Engineer: The target is a gamma carbonic anhydrase family protein from Thermoproteaceae: MPIVRVGDKVPRIGRNVFIASTAYVIGDVVIGDNVSIWPHAVIRGDEDSIVIGDNSNIQDGAVIHTDVGFPARIGRGVTIGHRAIVHGATVEDEVIIGMGAIVLNGAVIGSGSIVGAGAVVTQGTKIPPNSIVVGVPAKVVRQATDADREYIRNNYQAYLRLARMYMDNGVNL

The starting antibody Fv, numbered sequentially along each chain, is: VH: QVQLVQSGAEVKKPGASVKVSCKASGYTFTEYVIHWVRQAPGQGLEWMGYIYPKTGLIKYNEKFKGKATMTSDTSASTAYMELSSLRSDDTAVYYCARGFGKRGHLKYWGQGTTVTVSS VL: DIVMTQSPSTLSASVGDRVTITCKASQSIYNLLAWYQQKPGKAPKLLISDVDTLQSGVPSRFSGSGSGTEFTLTISSLQPDDFATYFCQQIISTSRTFGQGTKLEIK

Analyst: All structures and binding outcomes here are computed, not measured.

Engineer: Is binding worse or better with light Ile92Gln?

Analyst: Worse, by prediction. In CDR-L3, Ile92 rests against target Arg73 and makes a backbone hydrogen bond with it. Glutamine yields no reliable pose, perhaps because a polar side chain replaces that packing poorly.

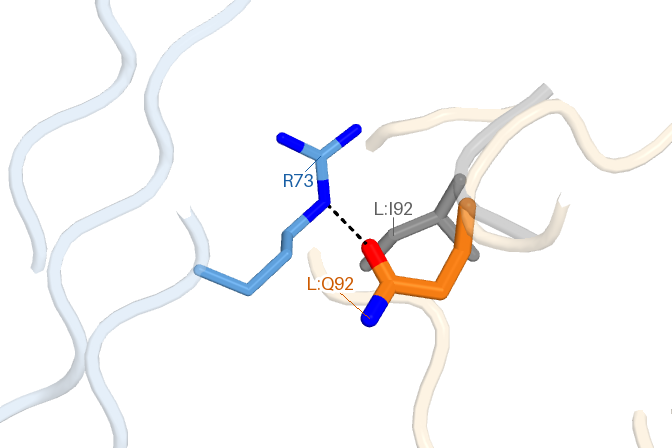
Light Ile92Gln near target Arg73, with the old side chain gray, the new one orange and target residues blue. Dashes in these pictures mark polar contacts in a single prediction; the description keeps to bonds found in a majority of the models.

Engineer: Is the heavy Tyr52Lys candidate a better binder than the template, our best design so far?

Analyst: No, it is predicted to be poorer. Tyr52 in CDR-H2 lies against target Val68, while the lysine candidate cannot be placed with confidence. A flexible, charged side chain probably suits that nonpolar contact less well.

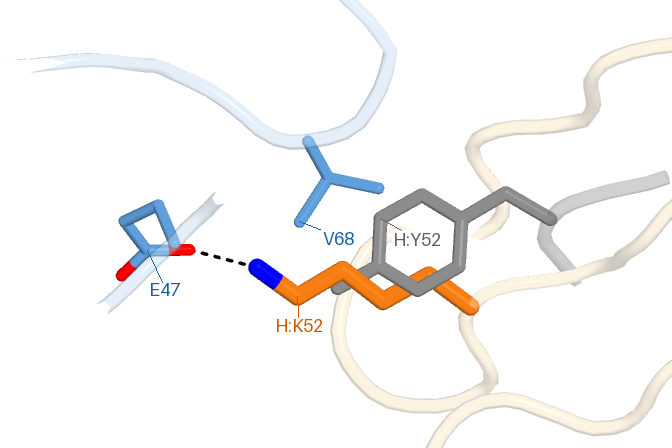
Heavy Tyr52Lys with target Glu47 and Val68.

Engineer: Predict the effect of heavy His105Trp on complex formation.

Analyst: It is predicted to be disfavoured. His105 in CDR-H3 only grazes target Lys9, and tryptophan leaves the pose uncertain. The larger ring may be hard to accommodate, but so faint a contact explains little.

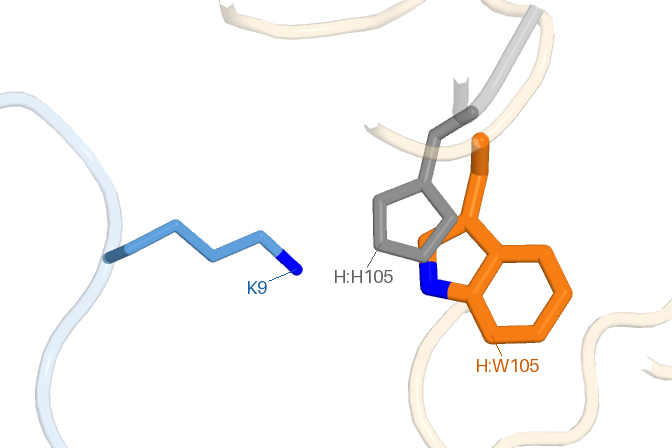
Heavy His105Trp beside target Lys9.

Engineer: Would you classify light Asp50Thr as affinity-enhancing, affinity-reducing or neutral?

Analyst: Affinity-reducing, as modelled. Asp50 in CDR-L2 forms a salt bridge with target Lys9 and a backbone hydrogen bond with target Arg12. No dependable pose emerges with threonine, plausibly because it lacks the charge for that bridge.

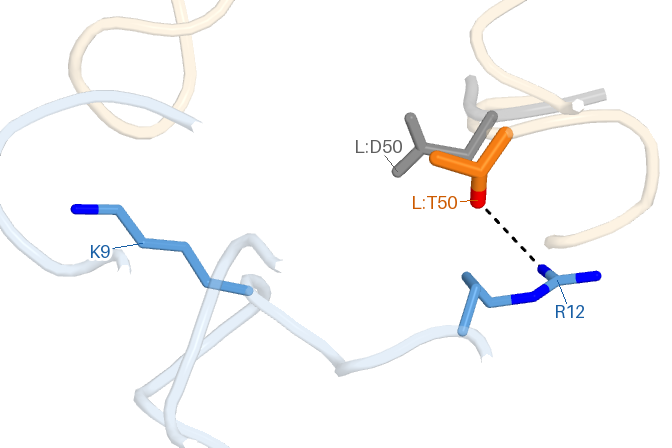
Light Asp50Thr with target Lys9 and Arg12.

Engineer: What would you expect from heavy Arg103Pro?

Analyst: Expect weaker binding. Arg103 in CDR-H3 contacts target Lys9, Asp28 and Ser49, pairing with the aspartate despite the lysine's nearby positive charge. The proline candidate has no trustworthy placement. Proline restricts the backbone and has no polar side chain, and either could matter.

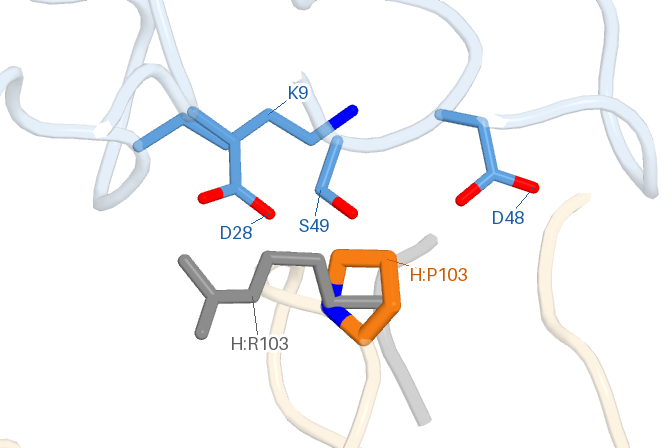
Heavy Arg103Pro with target Lys9, Asp28, Asp48 and Ser49.

Engineer: Tag light Ile92Phe as better, worse or a tie.

Analyst: Better, in the predictions. Phenylalanine keeps the packing and backbone hydrogen bond with target Arg73 and also reaches target Val51. Its broad ring seems to span the two residues as isoleucine cannot. This candidate becomes the template.

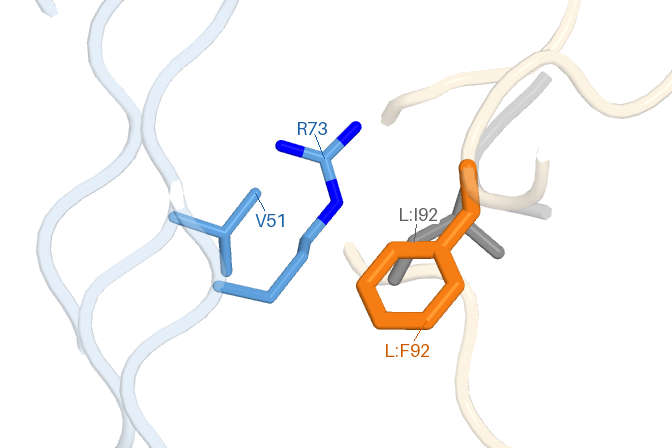
Light Ile92Phe with target Val51 and Arg73.

Engineer: Does light Tyr30Met make binding worse or better?

Analyst: Far worse, as computed. In the template, Tyr30 of CDR-L1 covers target Val30 and Val51, both in strands. Methionine gives no reliable pose, suggesting that this patch needs more than hydrophobicity, perhaps a flat, rigid ring.

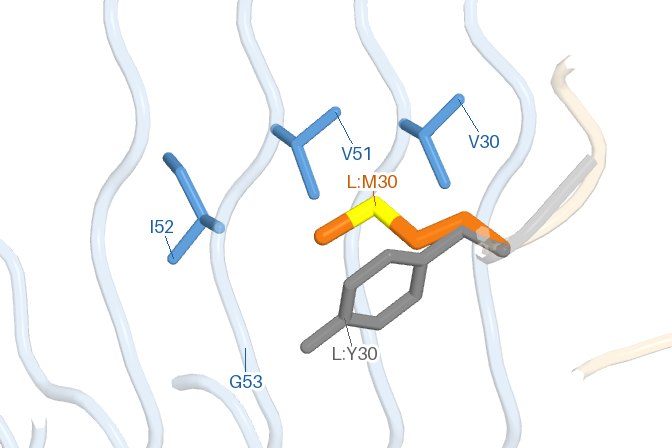
Light Tyr30Met laid onto the template's pose, with target Val30, Val51, Ile52 and Gly53.

Engineer: Is the heavy Phe100Asn candidate a better binder than the template?

Analyst: No, they are predicted to be on par. This CDR-H3 position trades packing against target Asp8 for a hydrogen bond to it, while light Asn31 loses its packing against target Arg12. The gain and losses may cancel. The template keeps Phe100.

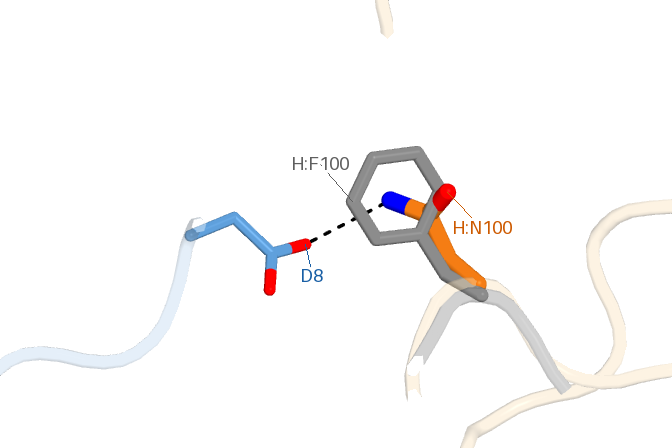
Heavy Phe100Asn beside target Asp8.

Engineer: How would heavy Tyr52Phe affect complex formation?

Analyst: Complex formation is predicted to be disfavoured. Both rings sit against target Val68, so the contacts do not explain the drop. The missing hydroxyl may contribute in some way, and with lysine also faring worse, tyrosine stays.

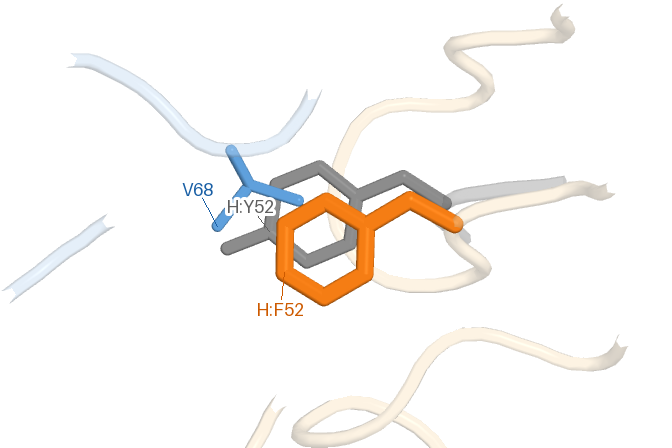
Heavy Tyr52Phe beside target Val68.

Engineer: Classify light Phe92Leu: affinity-enhancing, affinity-reducing or neutral?

Analyst: Strongly affinity-reducing, by prediction. Phe92 engages target Val51 and Arg73, whereas leucine leaves the complex without a credible pose. Taken with isoleucine and glutamine, this suggests that the position favours an aromatic surface over smaller aliphatic or polar groups.

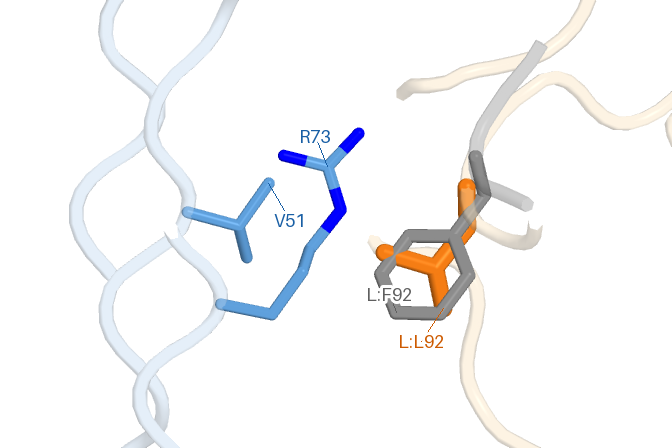
Light Phe92Leu with target Val51 and Arg73.

Engineer: What would you expect if light Ile91Arg were applied?

Analyst: Expect much stronger binding. Ile91 in CDR-L3 hardly reaches target Arg73, but arginine forms a salt bridge with target Asp28. It also comes near target Lys9, a like charge, though the new pairing apparently outweighs that repulsion. The mutation joins light Phe92 in the template.

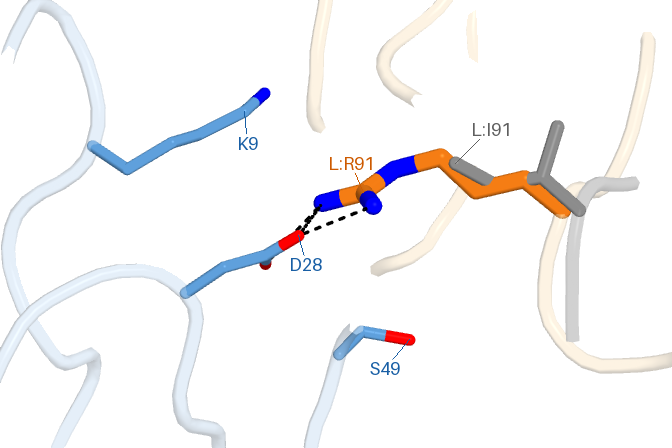
Light Ile91Arg with target Lys9, Asp28 and Ser49.

Engineer: Which tag fits heavy Val33Lys: better, worse or tie?

Analyst: Worse, and by a large predicted margin. Val33 in CDR-H1 only brushes target Val68. Lysine packs against that residue and adds a salt bridge with target Asp48, so the contacts do not account for the loss. Crowding, or the cost of stripping water from a charge, might be responsible.

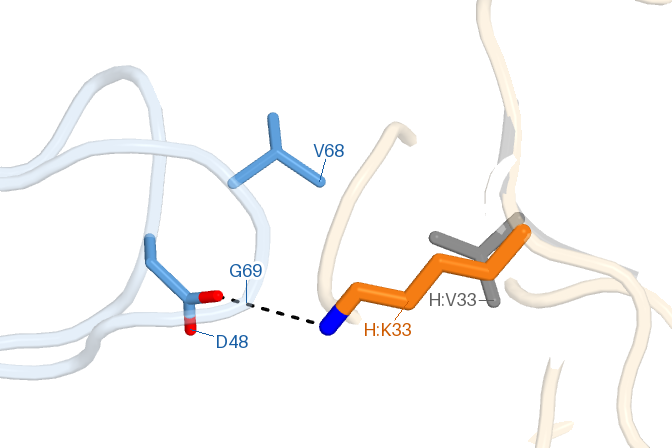
Heavy Val33Lys with target Asp48, Val68 and Gly69.

Engineer: Is binding worse or better with light Asn31Tyr?

Analyst: Neither; predicted binding is about unchanged. Asn31 in CDR-L1 now makes only glancing contact with target Arg12, and tyrosine settles against it more fully. The extra packing seems to add little, so asparagine remains.

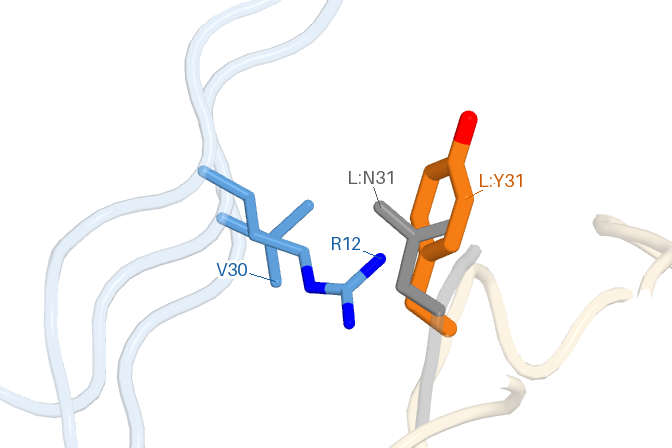
Light Asn31Tyr with target Arg12 and Val30.

Engineer: Does the heavy Arg103Asn candidate bind better than the template?

Analyst: Yes, it is predicted to bind far better. In the current template, heavy Arg103 lies against target Asp48 and Val68 and has lost its bridge to target Asp28, the partner of light Arg91. Asparagine instead hydrogen-bonds to Asp48. A short, neutral, polar side chain may fit this loop surface better, without proline's constraint on the backbone. The mutation is carried forward.

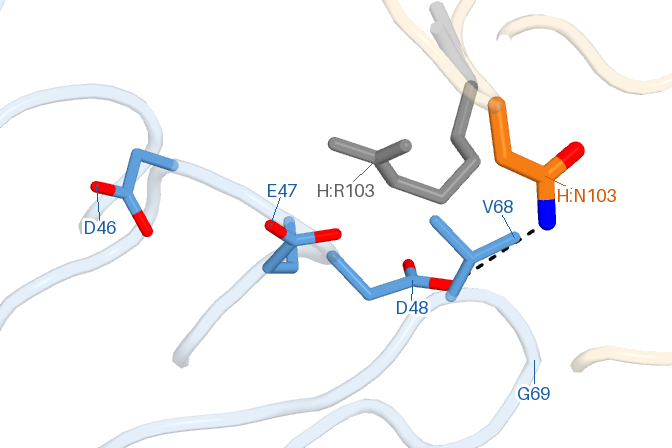
Heavy Arg103Asn with target Asp46, Glu47, Asp48, Val68 and Gly69.

Engineer: Predict what light Ser49Glu does to complex formation.

Analyst: It is predicted to leave complex formation essentially unaffected. This framework serine scarcely meets target Arg12, while glutamate forms a salt bridge with target Lys9. Light Asp50 already pairs with that lysine, so a second acid may be redundant. Serine stays.

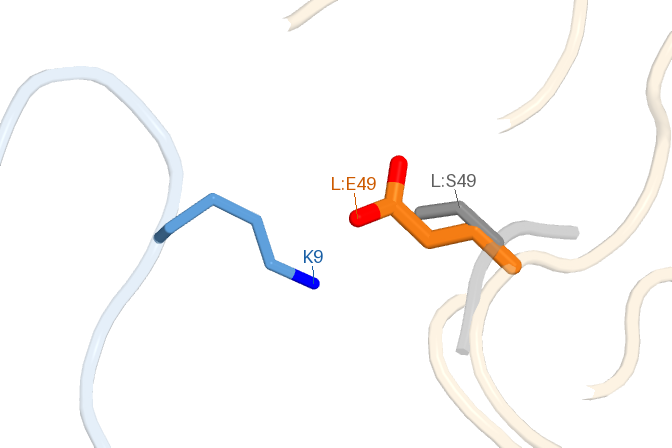
Light Ser49Glu beside target Lys9.

Engineer: Which candidate ranks best overall?

Analyst: The one combining light Ile92Phe, light Ile91Arg and heavy Arg103Asn. It is predicted to bind far better than the start, with a confidently modelled interface: VH: QVQLVQSGAEVKKPGASVKVSCKASGYTFTEYVIHWVRQAPGQGLEWMGYIYPKTGLIKYNEKFKGKATMTSDTSASTAYMELSSLRSDDTAVYYCARGFGKNGHLKYWGQGTTVTVSS VL: DIVMTQSPSTLSASVGDRVTITCKASQSIYNLLAWYQQKPGKAPKLLISDVDTLQSGVPSRFSGSGSGTEFTLTISSLQPDDFATYFCQQRFSTSRTFGQGTKLEIK

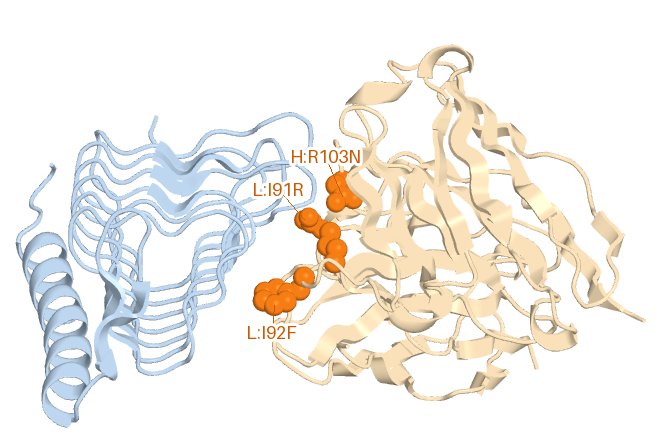
The whole final complex, with the target pale blue, the binder pale orange and side chains that differ from the start as orange spheres.

Engineer: What does this target want from a binder?

Analyst: The predictions favour aromatic rings over the target's strands: light Tyr30 on target Val30, Val51 and neighbouring Gly53, and light Phe92 on target Val51 and Arg73. They favour complementary charges at its loops, pairing light Arg91 with target Asp28, light Asp50 with target Lys9, light Asp52 with target Arg12, and heavy Lys102 with target Glu47. Heavy position 103 does best with asparagine, hydrogen-bonded to target Asp48, and heavy position 52 with tyrosine against target Val68.

Heavy Leu57 on target Gly69 and light Thr53 on target Arg12 add further contacts, although, like light Asp52 and heavy Lys102, they are not varied here. Heavy position 100 accepts phenylalanine or asparagine beside target Asp8.

The predictions argue against losing the rings at light 30 and 92 or the acid at light 50. In the heavy chain, they disfavour lysine at 33, lysine or phenylalanine at 52, proline at 103 and tryptophan at 105. An added salt bridge is not enough by itself, since one accompanies a large gain at light 91, a tie at light 49 and a large loss at heavy 33.